A binder for this site on an SprT-like domain-containing protein from Alphaproteobacteria has to satisfy two kinds of surface at once. A loop presents backbone groups that need hydrogen-bond partners, while the adjoining helix presents side chains to pack against, and in both, hydrophobic residues lie among charged ones.

The target sequence is: MISEKLIIFLTSWIIENTEFDKKLDPPKFFSLTQNEMSDKACYSSNNCKVKAYYIKNDGIYFIDELLPESKMCDQSIILHEMIHHYQKNSKRSFDLDQRTLWTLQERQAIYYQNLFLISQKRKNDNKGPENVLQCEGGSYLDLQYQYKNSTQ

The starting design, a 78-residue minibinder, is: MLKYGIKVKSVIANLAEGRIRFSVVLESGDRVIIDSIKGKWKVKKAKLEWSKEDIKELAKAIQYYIKENPGLVEFRFN

Modelled complex:
Amino acid sequence: MISEKLIIFLTSWIIENTEFDKKLDPPKFFSLTQNEMSDKACYSSNNCKVKAYYIKNDGIYFIDELLPESKMCDQSIILHEMIHHYQKNSKRSFDLDQRTLWTLQERQAIYYQNLFLISQKRKNDNKGPENVLQCEGGSYLDLQYQYKNSTQ
Amino acid sequence: MLKYGIKVKSVIANLAEGRIRFSVVLESGDRVIIDSIKGKWKVKKAKLEWSKEDIKELAKAIQYYIKENPGLVEFRFN
Repeated sequence: MISEKLIIFLTSWIIENTEFDKKLDPPKFFSLTQNEMSDKACYSSNNCKVKAYYIKNDGIYFIDELLPESKMCDQSIILHEMIHHYQKNSKRSFDLDQRTLWTLQERQAIYYQNLFLISQKRKNDNKGPENVLQCEGGSYLDLQYQYKNSTQ
Repeated sequence: MLKYGIKVKSVIANLAEGRIRFSVVLESGDRVIIDSIKGKWKVKKAKLEWSKEDIKELAKAIQYYIKENPGLVEFRFN
């Protein structure tokens, strides 16, 4: 469950710390079971590692095991997907192939996710994670997957 | 791969509102700043003159580099 208060907080952080369009409505949020996530994002694989993802003109889907109200790493996963909301609803066009654009957008989302974690660690007396590598979950796996695919 | 021997050594990407600025070092040692903006590529700073055709080849080389080396692309912001 993601509260309206948390959505407002994350939206404010994005507006203050990024250069994205400030006129976007927040995305819708949908909680899925792990099985539902596997069906929706992993072609029904029994080894699905996806914790959240974004669909343009639809919303953010996340596994119901995430606790973004209480776990900073889980909160940062929600922020990562919110960055995609701003990326995919930009009015700008780039003359880039889709794979290149996806790569740049994932790197940008991870960059802002790390900035968020650092900012929250500082507010929490320097306690907690400061980057996605110190977190379990999807953002770490996305980075490893991205590197592996880039060497092929 | 590249018709004119354009080989990219490194790329720094700066994503800002409405443009992506690429700071590129070529294997030749030449440096180029080029923007992707509004569906076009525009050279912003370079020692060499870049024709429209050579700009298209540079854009392809940049994208190839990024796809092959995503972990090496550095992000910067205004």

Every structure and change in binding described here is predicted, not measured. Each candidate is built on the running best and compared with it, beginning with the starting design.

The first candidate carries Q63N, in the binder's first helix, and its predicted affinity is far lower. Q63 lies against target L96 and T100 and hydrogen-bonds to the backbone of D97. Asparagine offers the same amide on a shorter stem and may not reach, though the variant gives no reliable pose to check.

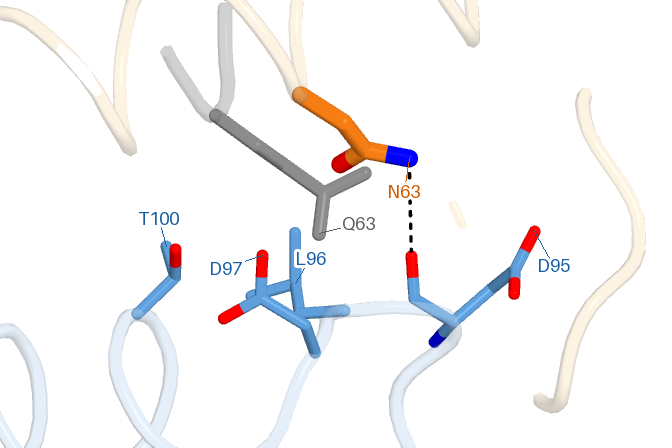
Q63N beside target D95, L96, D97 and T100, with the old side chain in gray, the new one in orange and target residues in blue. Dashes in these pictures mark polar contacts in a single prediction; the text follows the consensus of the predictions, so the two can differ.

I20T, on the second strand, is predicted to destabilize the complex severely. The isoleucine rests on target F94, whereas the threonine variant cannot be placed with confidence. A smaller, more polar side chain is probably a poor partner for that ring.

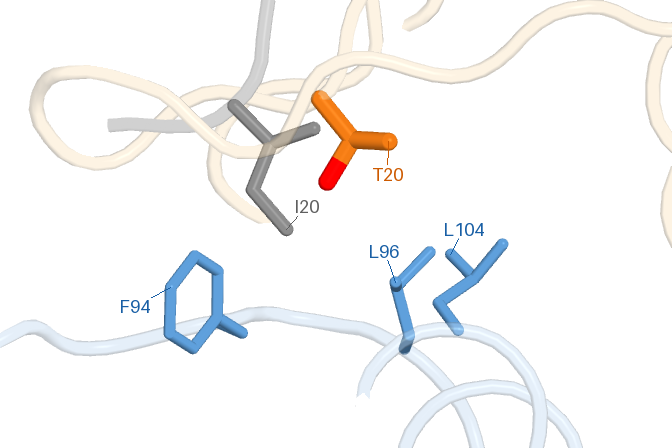
I20T with target F94, L96 and L104.

With S36N on the third strand, predicted binding is reduced. The serine hydrogen-bonds to the backbone of target D95. The new pose is uncertain, so it is only an inference that an amide fits badly in the hydroxyl's place.

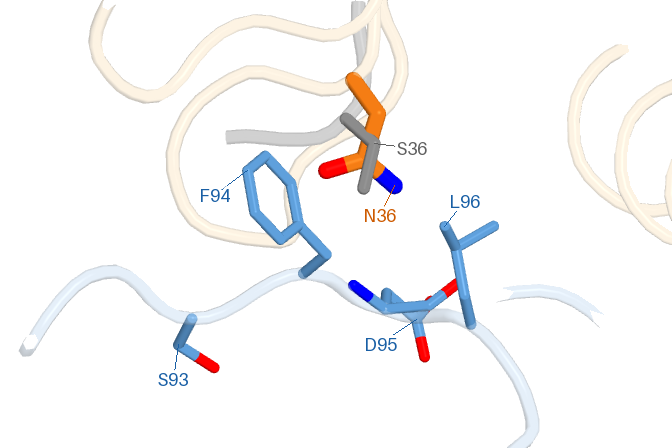
S36N with target S93, F94, D95 and L96.

The loop substitution E17K gives a far higher predicted affinity and becomes the running best. The glutamate's salt bridge to target R92 is exchanged for one from the lysine to target D21, plus a backbone hydrogen bond to target E19. A positive charge seems to suit this acidic pair well, even though binder I66 loses touch with target L104.

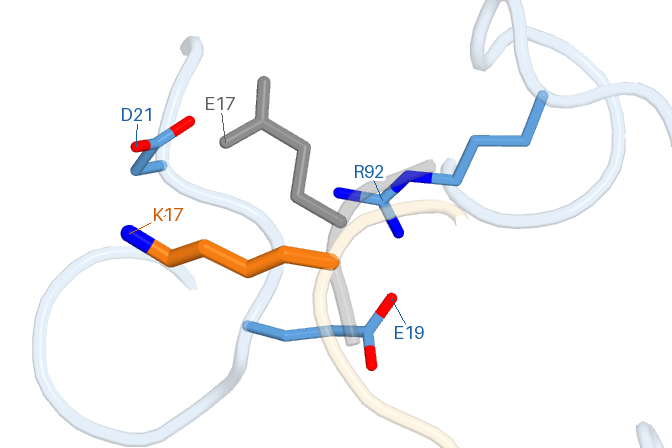
E17K with target E19, D21 and R92.

L15Y, on the first strand, lowers predicted affinity. The tyrosine keeps leucine's contact with target Q108, reaches target E19 and hydrogen-bonds to the backbone of L104. Meanwhile binder I66 replaces I20 against L104, so the ring may buy its contacts by disturbing better packing.

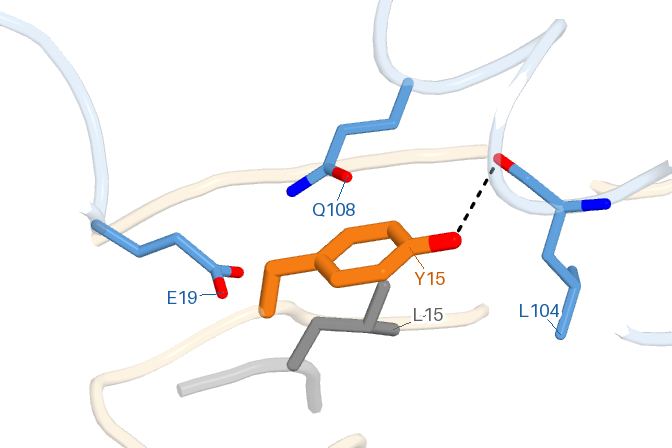
L15Y with target E19, L104 and Q108.

K38D reverses a charge in a binder loop, and predicted binding is essentially unchanged. Either residue bonds to target S93 backbone to backbone, which needs no particular side chain. Binder K17 loses its salt bridge to target D21, and the substitution is not kept.

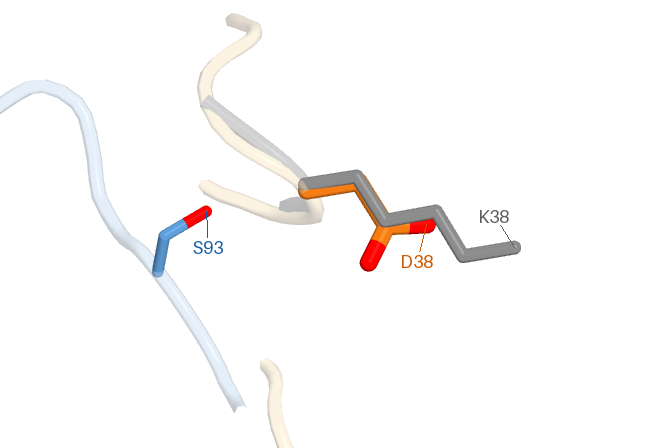
K38D with target S93.

F77K, in the binder's C-terminal loop, is predicted to destabilize the complex. The phenylalanine covers target R107, Q108 and Y111, but lysine retains only Y111, and binder P70 loses a backbone hydrogen bond to R107. A flexible, charged chain presumably cannot replace the ring's broad face.

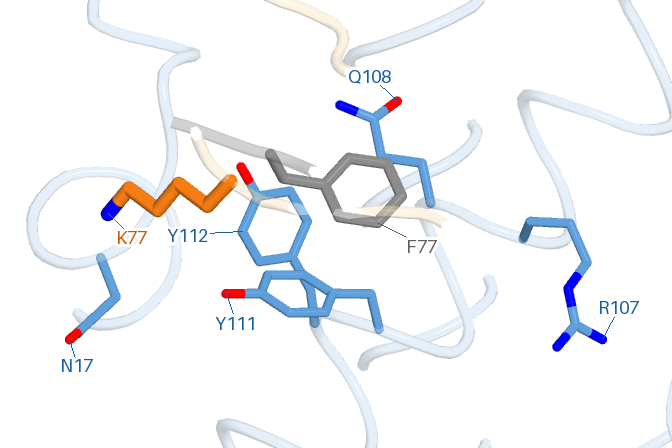
F77K with target R107, Q108, Y111 and Y112.

For R19W, on the binder's second strand, predicted affinity is lower. Both side chains only graze target F94, so the indole adds no real packing. The backbone bond between binder K38 and target S93 disappears, suggesting an indirect cost.

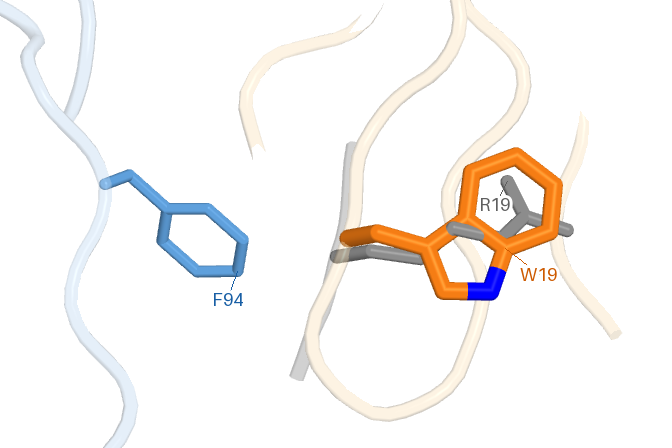
R19W with target F94.

S36N returns, now alongside K17, and predicted binding is sharply reduced. Here the serine only skims the target loop, while asparagine presses against F94. Backbone hydrogen bonds from binder K38 to target S93 and from binder P70 to target R107 are lost, as if the added bulk shifts the binder.

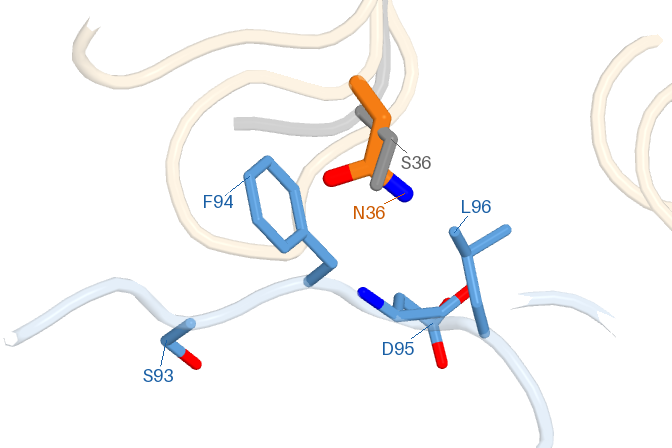
S36N with target S93, F94, D95 and L96.

G18E, in a binder loop, leaves predicted affinity about where it was and is not carried forward. Neither residue makes more than glancing contact with target R92 and F94. The neighbouring K17 gains packing with target E19 and a backbone hydrogen bond to R92, to no evident net benefit.

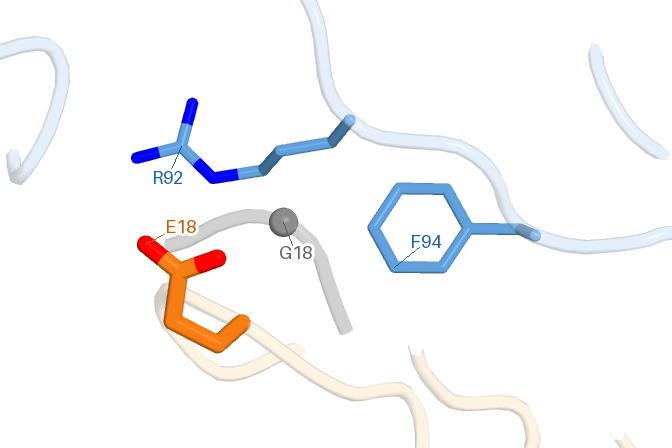
G18E with target R92 and F94.

I20F puts a ring on the second strand, and predicted binding is reduced. Isoleucine contacts target F94 and L104 in the running best, and phenylalanine adds L96 and L101, so lost contacts are not the explanation. Taken with threonine, this suggests that the position needs isoleucine's shape as well as its hydrophobicity.

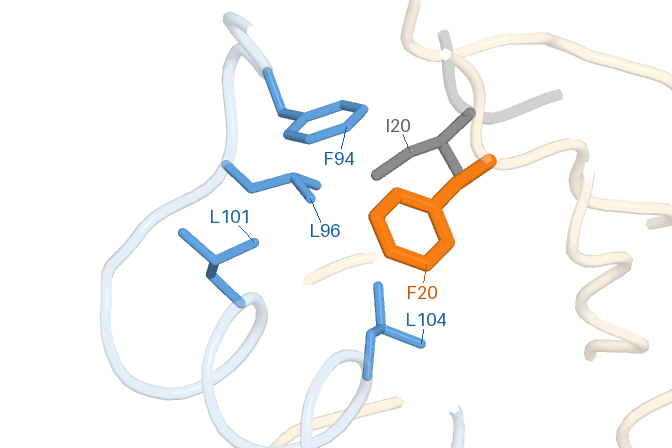
I20F with target F94, L96, L101 and L104.

The next candidate combines K67S in the first helix with G71D in the following loop. The pair is predicted to stabilize the complex and joins K17 in the running best. Serine gives up lysine's salt bridge to target D97, stays against R99 and hydrogen-bonds to T100, while aspartate forms a salt bridge with target R107, which glycine hardly reached. Binder Q63 also engages D97 and T100 more fully, although L15 leaves target Q108 and K17 leaves target D21. Either substitution, or both, could be responsible.

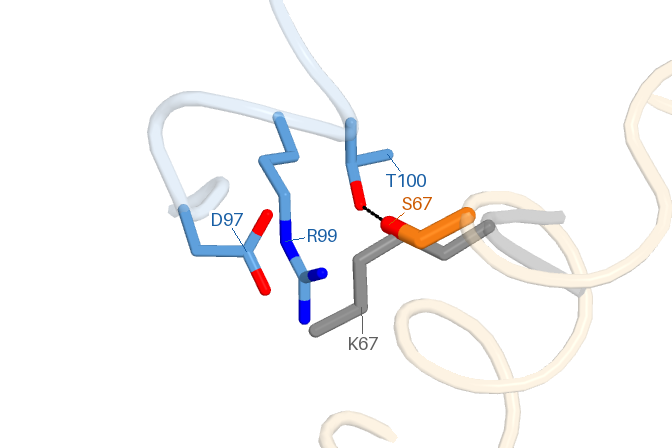
K67S with target D97, R99 and T100.

With L15S on the first strand, predicted affinity falls steeply. Leucine now sits against target F94 and L104, and serine trades both for a hydrogen bond to target E19. Binder I20 also comes away from target L96 and L104, which suggests that L15 supports a shared hydrophobic cluster.

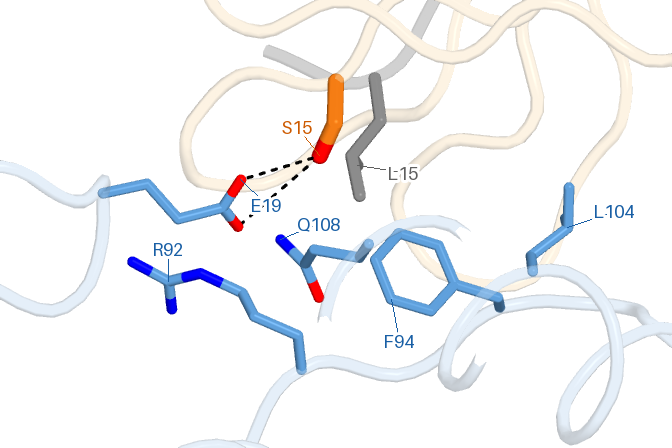
L15S with target E19, F94 and L104.

W41Y on the fourth strand and I66N in the first helix together reduce predicted binding greatly. The tryptophan lies over target D95 and L96 and hydrogen-bonds to both the side chain and backbone of D95, while the isoleucine meets target T100 and T103. Both substitutions remove nonpolar surface, but no trustworthy pose emerges and their effects cannot be separated.

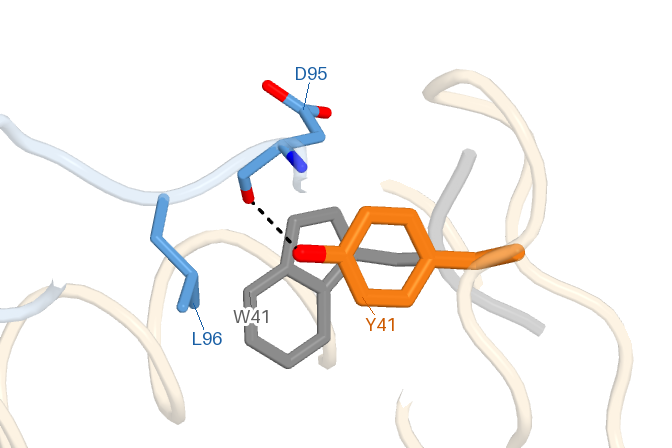
W41Y with target D95 and L96.

Pairing S67A in the helix with F77V near the C terminus is predicted to destabilize the complex strongly. Alanine stays against target R99 but has no hydroxyl for T100. Valine keeps target Y111 and meets E19 and Y112, leaving L104, R107 and Q108. Binder L15 also loses its hydrophobic partners, so the cost may have several sources.

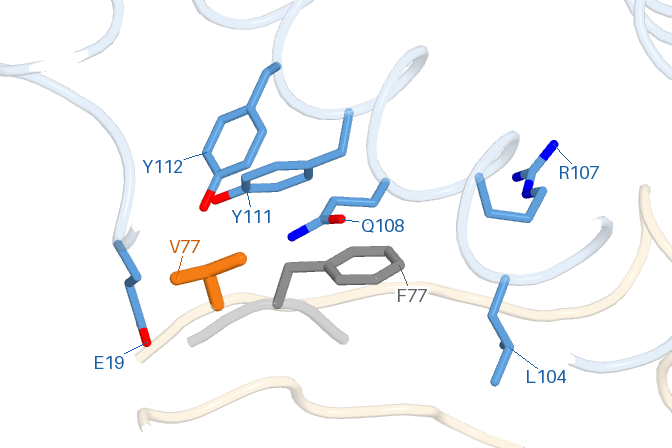
F77V with target E19, L104, R107, Q108, Y111 and Y112.

K38D is tried again, now with S67 and D71 present. Predicted binding is improved, and this candidate becomes the running best. Both loop residues merely brush target S93, and binder I20 and F77 each shed some packing, so the contacts do not explain the gain. Longer-range electrostatics could contribute, but the earlier neutral result implies that any benefit depends on the background.

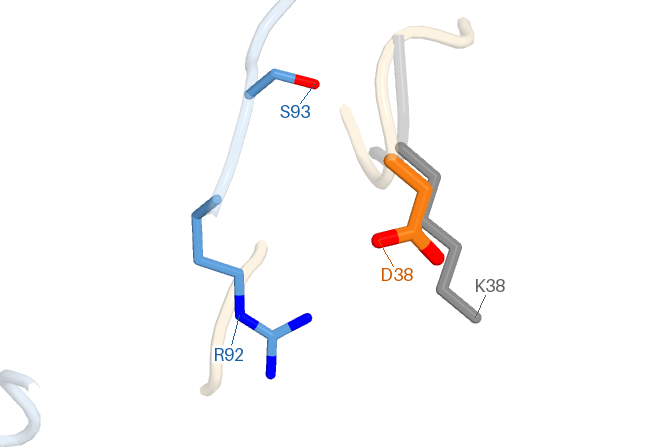
K38D with target R92 and S93.

G18E, repeated on this running best, gives a lower predicted affinity. The glutamate again stays at the fringe of target R92 and F94, while binder L15 moves from F94 to target Q108. That shift, absent when the substitution was neutral, may account for the difference.

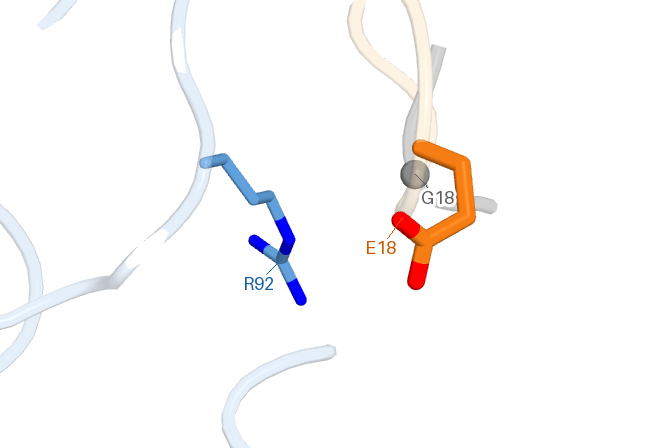
G18E with target R92.

The best design overall carries E17K, K38D, K67S and G71D. Its interface is modelled with confidence, and its predicted affinity is far higher than that of the start. Its sequence is: MLKYGIKVKSVIANLAKGRIRFSVVLESGDRVIIDSIDGKWKVKKAKLEWSKEDIKELAKAIQYYISENPDLVEFRFN

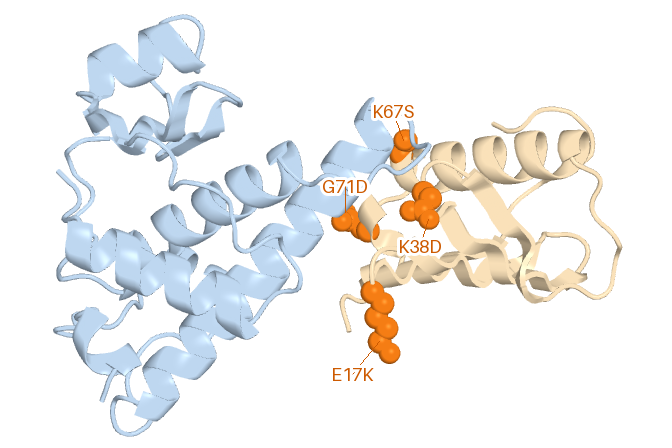
The whole final complex, with the target in pale blue, the binder in pale orange and the side chains that differ from the start as orange spheres.

The predictions favor a binder that covers the target's F94 and L104 with medium-sized aliphatic side chains, leucine at 15 and isoleucine at 20, and lays the rings of F75 and F77 along the target helix around R107. Along the target loop and the start of that helix, the best design pairs the backbone of G39 with S93, sets W41 on D95 and L96, reaches D97 with a full-length glutamine at 63 and rests I66 on T100. Around this core, the predictions favor lysine at 17 near the target's acidic E19 and D21, and serine at 67 together with aspartate at 71, facing target T100 and R107. With that pair present, they also favor aspartate at 38.

They argue against aromatic or small polar replacements at binder positions 15 and 20, asparagine at 36 or 63, tryptophan at 19, loss of the ring at 77 and the combination of W41Y with I66N. Glutamate at 18 is neutral at best. On this surface, a larger side chain that touches more of the target is often predicted to bind less well than the one it replaces.